# Notebook: a minibinder for a DOMON domain-containing protein

The target is a DOMON domain-containing protein from *Portibacter lacus*.

Target sequence: MTILNTGVSYNNIISKNGMTVEWIFLDEKNIKFKVTSPEKGWVAIGLNTENELVGSNLIMAAVSDKQNLISDRYIVDFGDHQSVVSLGAESQVELISAVEGKKGTVVEFILKTKTLDEYHFNIARKQKFYLVMAYSREDDFSHHSAMRTSVEIIF

Starting binder sequence: SLLEFLRFYAERGIKSKAEPAEFVQEIREFFREYFREFLRREARRGGRRRFSRAQVRRVERRARREFYRILQEELAGTSLLSLLEI

The predicted pose of the binder on its target:
Amino acid sequence: MTILNTGVSYNNIISKNGMTVEWIFLDEKNIKFKVTSPEKGWVAIGLNTENELVGSNLIMAAVSDKQNLISDRYIVDFGDHQSVVSLGAESQVELISAVEGKKGTVVEFILKTKTLDEYHFNIARKQKFYLVMAYSREDDFSHHSAMRTSVEIIF
Amino acid sequence: SLLEFLRFYAERGIKSKAEPAEFVQEIREFFREYFREFLRREARRGGRRRFSRAQVRRVERRARREFYRILQEELAGTSLLSLLEI
Repeated sequence: MTILNTGVSYNNIISKNGMTVEWIFLDEKNIKFKVTSPEKGWVAIGLNTENELVGSNLIMAAVSDKQNLISDRYIVDFGDHQSVVSLGAESQVELISAVEGKKGTVVEFILKTKTLDEYHFNIARKQKFYLVMAYSREDDFSHHSAMRTSVEIIF
Repeated sequence: SLLEFLRFYAERGIKSKAEPAEFVQEIREFFREYFREFLRREARRGGRRRFSRAQVRRVERRARREFYRILQEELAGTSLLSLLEI
């Protein structure tokens, strides 16, 4: 049997403003996410234990004509987010798939739940987080979102 | 002052390509001053004590939340807040 892109069944879902985020713990150290947007620009999720943009871990992804992009980022100040690599840490995300079409964008990635740096949160099951959900019509990560919302979730 | 600055932009709006970046930079500078004053008030309430790094971070988060509420109030009905978000 060939390994298909549907080998994992997501067991958590939230939808708001046309955007859907699904996740599943692959194990205690790895969460797989599926992010669906109605637009062709970048998609993003943000994670924080406080309901604040500054200090959030922000994962952004896009489909480009030449390649698919993913960036593990941190919101350092008002209107300012930077890759964790530029801040001296290692990226903790792995892009699994990214598809763009007339109906929008779907991205799947894996995020590690345990790190020692100051830019990521350690994530455990049943833990309360604030999830930022955002997308844009542009692939440039510096372009502001077309939609942004925050919701409380339980991992 | 912060309130004069915010009211100026809320009434006038952004007029040039350079102003969005200038606005954001001024907001960051106003927050730094707001936070310094916020820290001084917290120190006075607790007597003559110093803050650990963890305590400073917690005070900064509280200061930022209160500062952002001011921004939301003064910039209501404008698009200026979007310059400070993702």

Every structure and every outcome below is a computer model's view of the interface, not a laboratory measurement.

## Round 1: R61A and L84H

The R61A/L84H variant was predicted to bind the target far worse than the current lead, the starting design, which therefore stayed in place. In the lead, the binder's Arg61 (helix 3) lay against the target's Glu52. Leu84 (helix 4) covered the target's Phe78 and shared a backbone-to-backbone hydrogen bond with Gly79. With both edits, the binder no longer settled into a reliable position. Histidine is more polar than leucine and differently shaped, so it may have suited Phe78 poorly, but the pair cannot be separated.

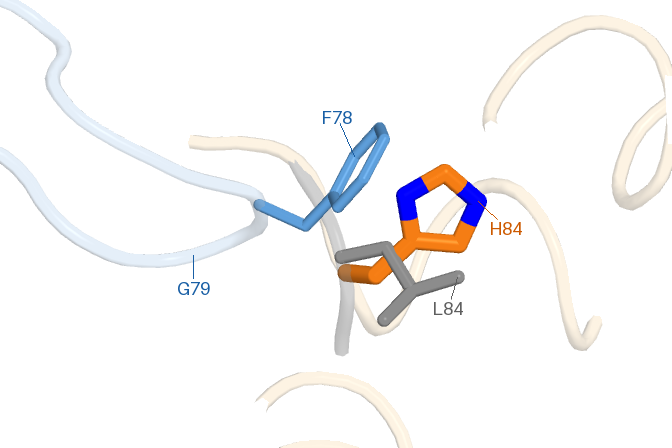
Close-up of L84H near the target's Phe78 and Gly79, with the old side chain in gray, the new one in orange and the target's residues in blue. Here and below, any dashes link polar atoms that lie close in one sampled model; a bond that most other predictions lack is treated as absent in the text.

## Round 2: R58A and I86F

The R58A/I86F mutation was predicted to compromise affinity for the target, and the current lead was kept. Arg58 (helix 3) had no lasting contact with the target, and neither did Ala58. Ile86, the binder's last residue, sat against the target's Leu58, Ile75 and Arg148. Phe86 kept those neighbors and added Trp42, His81, Val132 and Ala134. Elsewhere, the binder's Arg28 lost its salt bridge with the target's Asp77. The wider contact at position 86 does not explain the poorer result.

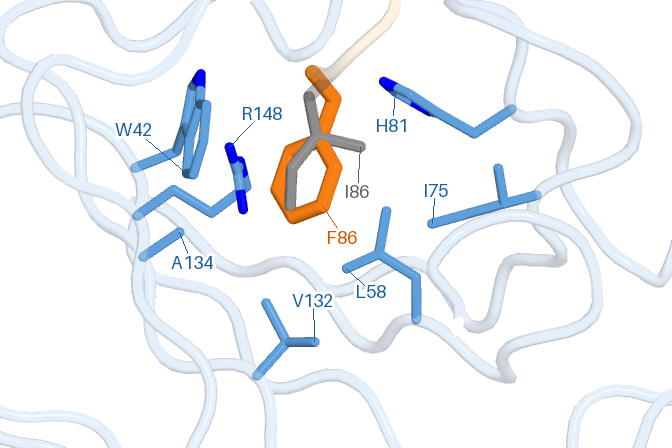
Close-up of I86F among the target's Trp42, Leu58, Ile75, His81, Val132, Ala134 and Arg148.

## Round 3: F31Q and E85K

With F31Q and E85K, the binder was expected to rank far below the current lead, which did not change. Phe31 (helix 2) had rested on the target's Phe78. Glu85, in the tail after helix 4, had formed a salt bridge with the target's Arg148, touched Leu53, and hydrogen-bonded to His144 through its backbone. The edited binder had no dependable placement. Lysine puts a positive charge where a negative one had faced Arg148, so repulsion may have contributed, as may the loss of an aromatic ring at position 31.

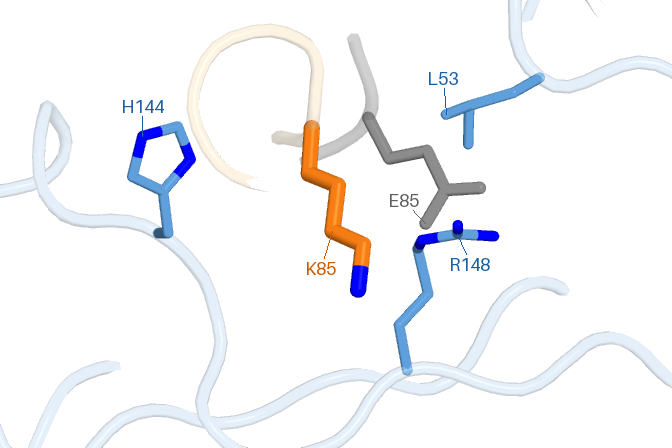
Close-up of E85K near the target's Leu53, His144 and Arg148.

## Round 4: R64M and L84V

Introduced into the binder, R64M and L84V gave a predicted affinity that was badly compromised, so the current lead remained. Arg64 (helix 3) had lain along the target's Val54 and Phe78, while Leu84 had covered Phe78 beside Gly79. Neither set of contacts could be read with confidence afterward. Methionine lacks arginine's positive charge, a plausible loss near the target's acidic Glu52, though the shorter valine may have mattered too.

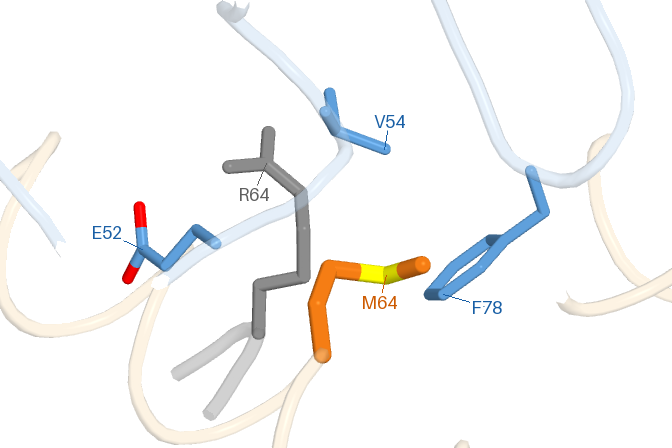
Close-up of R64M, laid onto the earlier design's pose, near the target's Glu52, Val54 and Phe78.

## Round 5: V24L and R64E

The V24L/R64E variant was predicted to bind the target far worse than the current lead, which was retained. Val24 (helix 2) had only grazed the target's Phe78, whereas Arg64 had lain against Val54 and Phe78. The new binder found no trustworthy position. Glutamate reverses the charge at position 64, and the target's nearby acidic residues would be expected to repel it. The small change at Val24 was not tested alone.

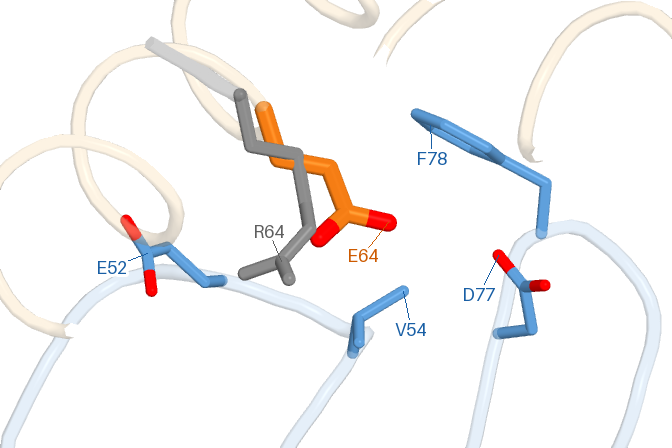
Close-up of R64E, laid onto the earlier design's pose, near the target's Glu52, Val54, Asp77 and Phe78.

## Round 6: L84F

The L84F mutation was predicted to severely compromise affinity for the target, leaving the current lead as it was. This edit stood alone, so the result belongs to position 84. Leu84 had covered the target's Phe78 and paired backbone to backbone with Gly79; with Phe84, the modelled complex lost its confident arrangement. Phenylalanine is also greasy, so the likelier problem is its larger, rigid ring.

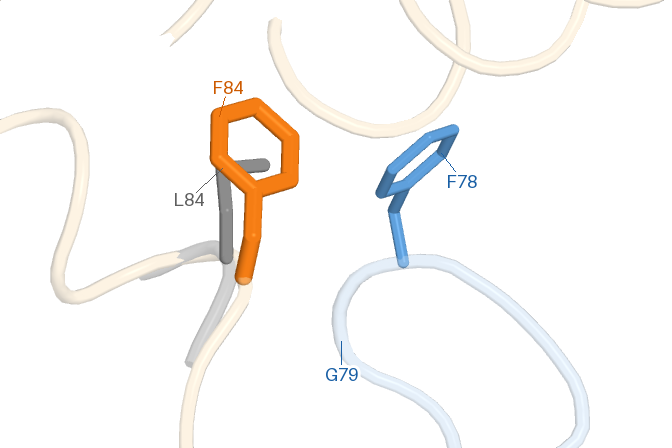
Close-up of L84F near the target's Phe78 and Gly79.

## Round 7: Y68L and S82D

With Y68L and S82D, the binder was expected to rank above the current lead, and it became the new lead. Leu68 (helix 3) still lay against the target's Phe78, as Tyr68 had. At position 82 (helix 4), serine's backbone hydrogen bond to His144 gave way to a salt bridge between Asp82 and the target's Arg148. That pairing of opposite charges may have helped, even though Arg28 lost its salt bridge with Asp77. The edits' separate shares are unknown.

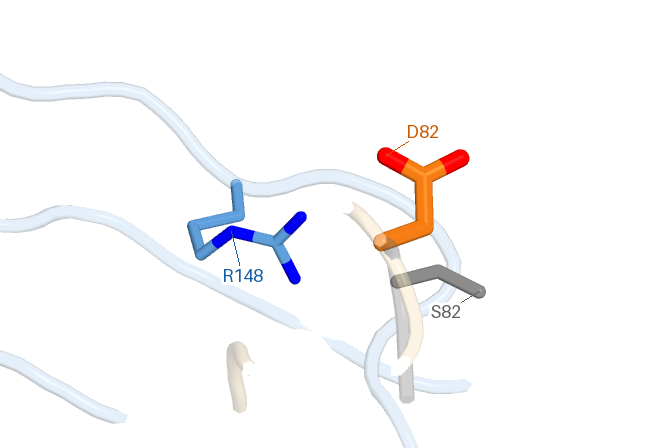
Close-up of S82D near the target's Arg148.

## Round 8: E85G

Introduced into the binder, E85G gave a predicted affinity that was improved, and this variant became the current lead. Glu85 had touched the target's Leu53 and Arg148, with a salt bridge to the latter and a backbone hydrogen bond to His144. Gly85 merely skimmed that area, while the neighboring Ile86 gained contact with His81. Losing a salt bridge would not normally look helpful; perhaps Asp82, already paired with Arg148, made Glu85 dispensable.

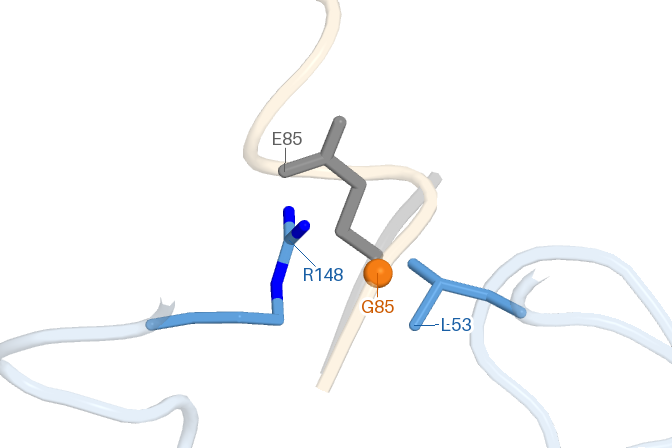
Close-up of E85G near the target's Leu53 and Arg148.

## Round 9: R28E and R65E

The R28E/R65E variant was predicted to bind the target far worse than the current lead, which held its place. Arg28 (helix 2) had sat against the target's Asp77, its side chain hydrogen-bonding to the backbone of Phe78. Arg65 (helix 3) had formed a salt bridge with Glu52. No reliable pose survived the double edit. Both glutamates would bring negative charge toward acidic target residues, so repulsion is a reasonable inference for the pair.

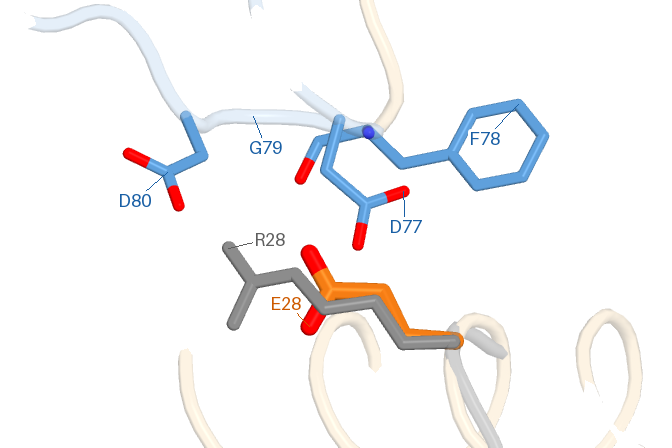
Close-up of R28E, laid onto the earlier design's pose, near the target's Asp77, Phe78, Gly79 and Asp80.

## Round 10: R64M and G85A

The R64M/G85A mutation was predicted to compromise affinity for the target heavily, and the current lead carried on. Arg64 had still been lying against the target's Val54 and Phe78; Gly85 had made only light contact around Leu53, Gly79, His144 and Arg148. The modelled placement became unreliable. Loss of the positive charge at position 64 is again a possible cause, but alanine's extra bulk in the tail cannot be excluded.

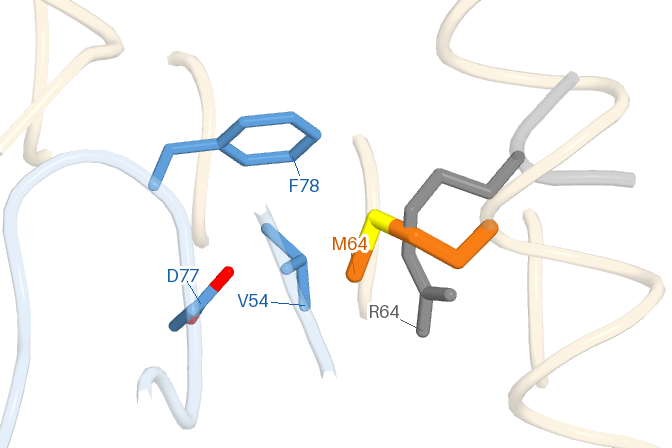
Close-up of R64M near the target's Val54, Asp77 and Phe78.

## Round 11: D82R

With D82R, the binder was expected to rank alongside the current lead, so the lead was left unchanged. Asp82's salt bridge with the target's Arg148 disappeared. In its place, the side chain of Arg82 hydrogen-bonded to the backbone of Ser145, and Gly85's backbone hydrogen-bonded to His144. These new polar contacts may have offset the lost charge pair, which suggests that position 82 tolerates more than one solution.

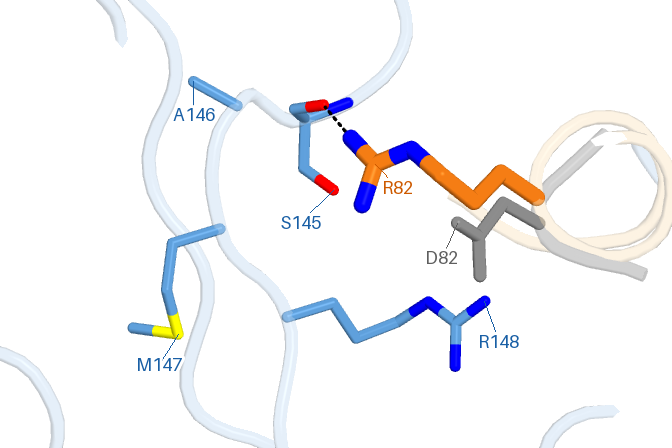
Close-up of D82R near the target's Ser145, Ala146, Met147 and Arg148.

## Round 12: R64Q and L83M

Introduced into the binder, R64Q and L83M gave a predicted affinity that was strongly compromised, and the current lead stood. Arg64 had rested on the target's Val54 and Phe78, while Leu83 (helix 4) had lightly met Gly79 and His144. Confidence in the binder's position was lost. Glutamine is polar but uncharged, so polarity alone may not replace Arg64, although L83M was present as well.

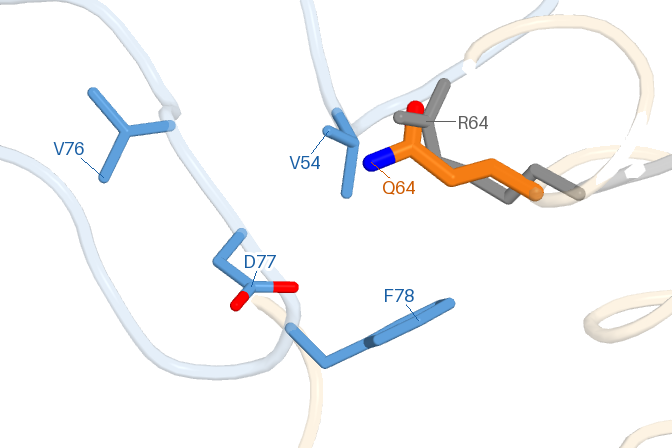
Close-up of R64Q near the target's Val54, Val76, Asp77 and Phe78.

## Round 13: R28A and L68R

The R28A/L68R variant was predicted to bind the target far worse than the current lead, which was not replaced. Arg28 had been in contact with the target's Asp77 and, through its side chain, hydrogen-bonded to the backbone of Phe78. Leu68 had lain against Phe78. The altered binder had no settled pose. Alanine cannot supply arginine's charge or hydrogen bond, while arginine puts charge where leucine had been greasy; either change could have done the damage.

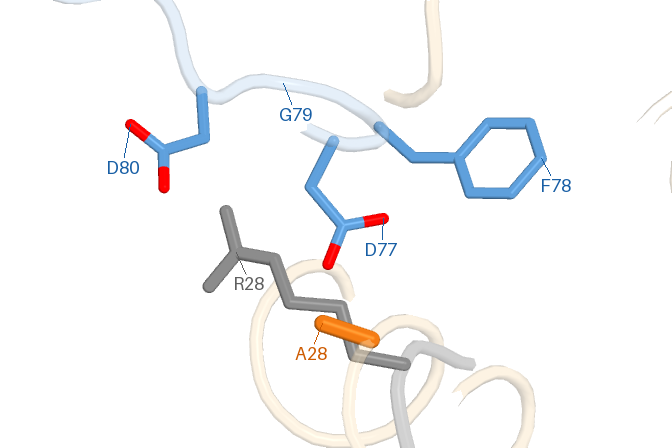
Close-up of R28A near the target's Asp77, Phe78, Gly79 and Asp80.

## Round 14: R65Y

The R65Y mutation was predicted to compromise affinity for the target, and the current lead persisted. Arg65 had formed a salt bridge with the target's Glu52, but Tyr65 found no lasting partner. Nearby binder residues shifted their contacts: Arg61 met Glu50 and Glu52, and Arg64 formed a salt bridge with Glu52. Because tyrosine is uncharged, it could not restore Arg65's own charge pairing, and the neighbors apparently compensated only in part.

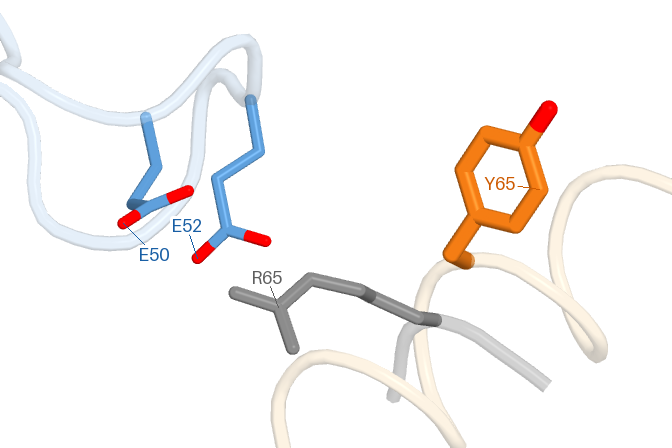
Close-up of R65Y near the target's Glu50 and Glu52.

## Round 15: S79G and I86F

With S79G and I86F, the binder was expected to rank above the current lead, and it took over as the lead. Position 79, in the loop before helix 4, had no lasting target contact before or after. Ile86 had already touched the target's Leu58, Ile75, His81, Ala134 and Arg148. Phe86 added Trp42 and Val132, and its backbone hydrogen-bonded to Arg148 as well as Ser145. The larger aromatic ring may fill this greasy pocket better, but S79G could have contributed.

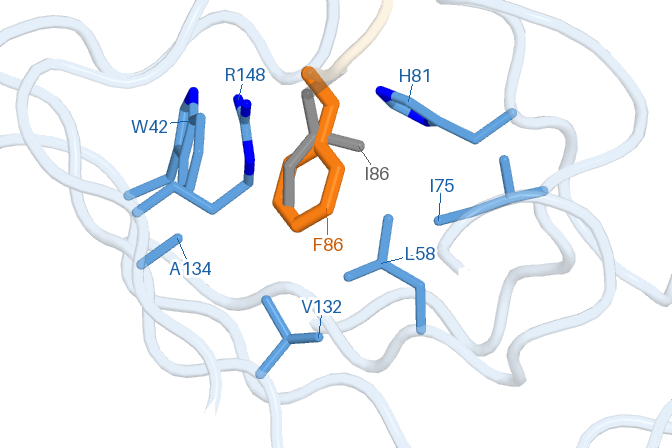
Close-up of I86F among the target's Trp42, Leu58, Ile75, His81, Val132, Ala134 and Arg148.

## Round 16: E37P and R58E

Introduced into the binder, E37P and R58E gave a predicted affinity that was drastically compromised, so the current lead was kept. Neither Glu37 (helix 2) nor Arg58 (helix 3) had a lasting contact with the target, so lost contacts at these positions do not explain the result. Proline commonly disrupts helices, and damage to the binder's own shape is one possible cause. R58E was not tested separately.

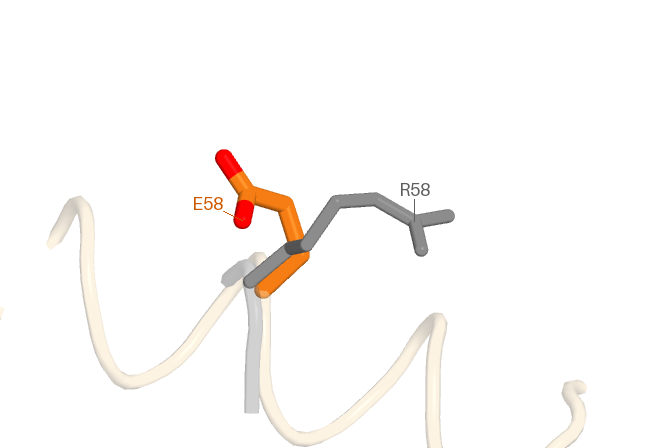
Close-up of R58E, laid onto the earlier design's pose, with no target residue close enough to be drawn.

## Final design

The best design overall was the lead from Round 15, carrying Y68L, S82D, S79G, E85G and I86F. It was predicted to bind far better than the starting design.

Final binder sequence: SLLEFLRFYAERGIKSKAEPAEFVQEIREFFREYFREFLRREARRGGRRRFSRAQVRRVERRARREFLRILQEELAGTGLLDLLGF

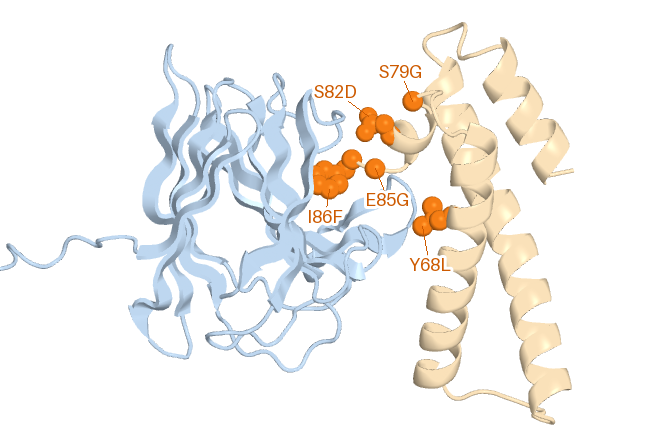
The whole final complex, with the target in pale blue, the binder in pale orange and the side chains that differ from the start shown as orange spheres.

## What this target wants from a binder

The predictions favor a greasy surface around the target's Phe78, built from the binder's Val24, Ile27, Phe31, Phe67, Leu68 and Leu84. Leu84 has the clearest support: phenylalanine failed there alone, and histidine and valine failed in company. Leucine also seems suitable at position 68, whereas arginine there came with a poor result.

Around that patch, the predictions favor positive side chains facing acidic ones. Arg65 is supported by a single edit, and its salt bridge with Glu52 is worth keeping. Arg28 and Arg64 also look valuable, but every replacement tried at either was paired with another edit.

At the end of the chain, a large aromatic residue at position 86 appears to suit the pocket lined by Trp42, Leu58, Ile75 and Val132, though I86F fared poorly in one pairing and well in another. Glycine is favored at position 85, and position 82 accepts either aspartate or arginine. The changes to avoid are negative charge near Glu52 and Asp77, a resized or polar side chain at position 84, and, more tentatively, proline within helix 2.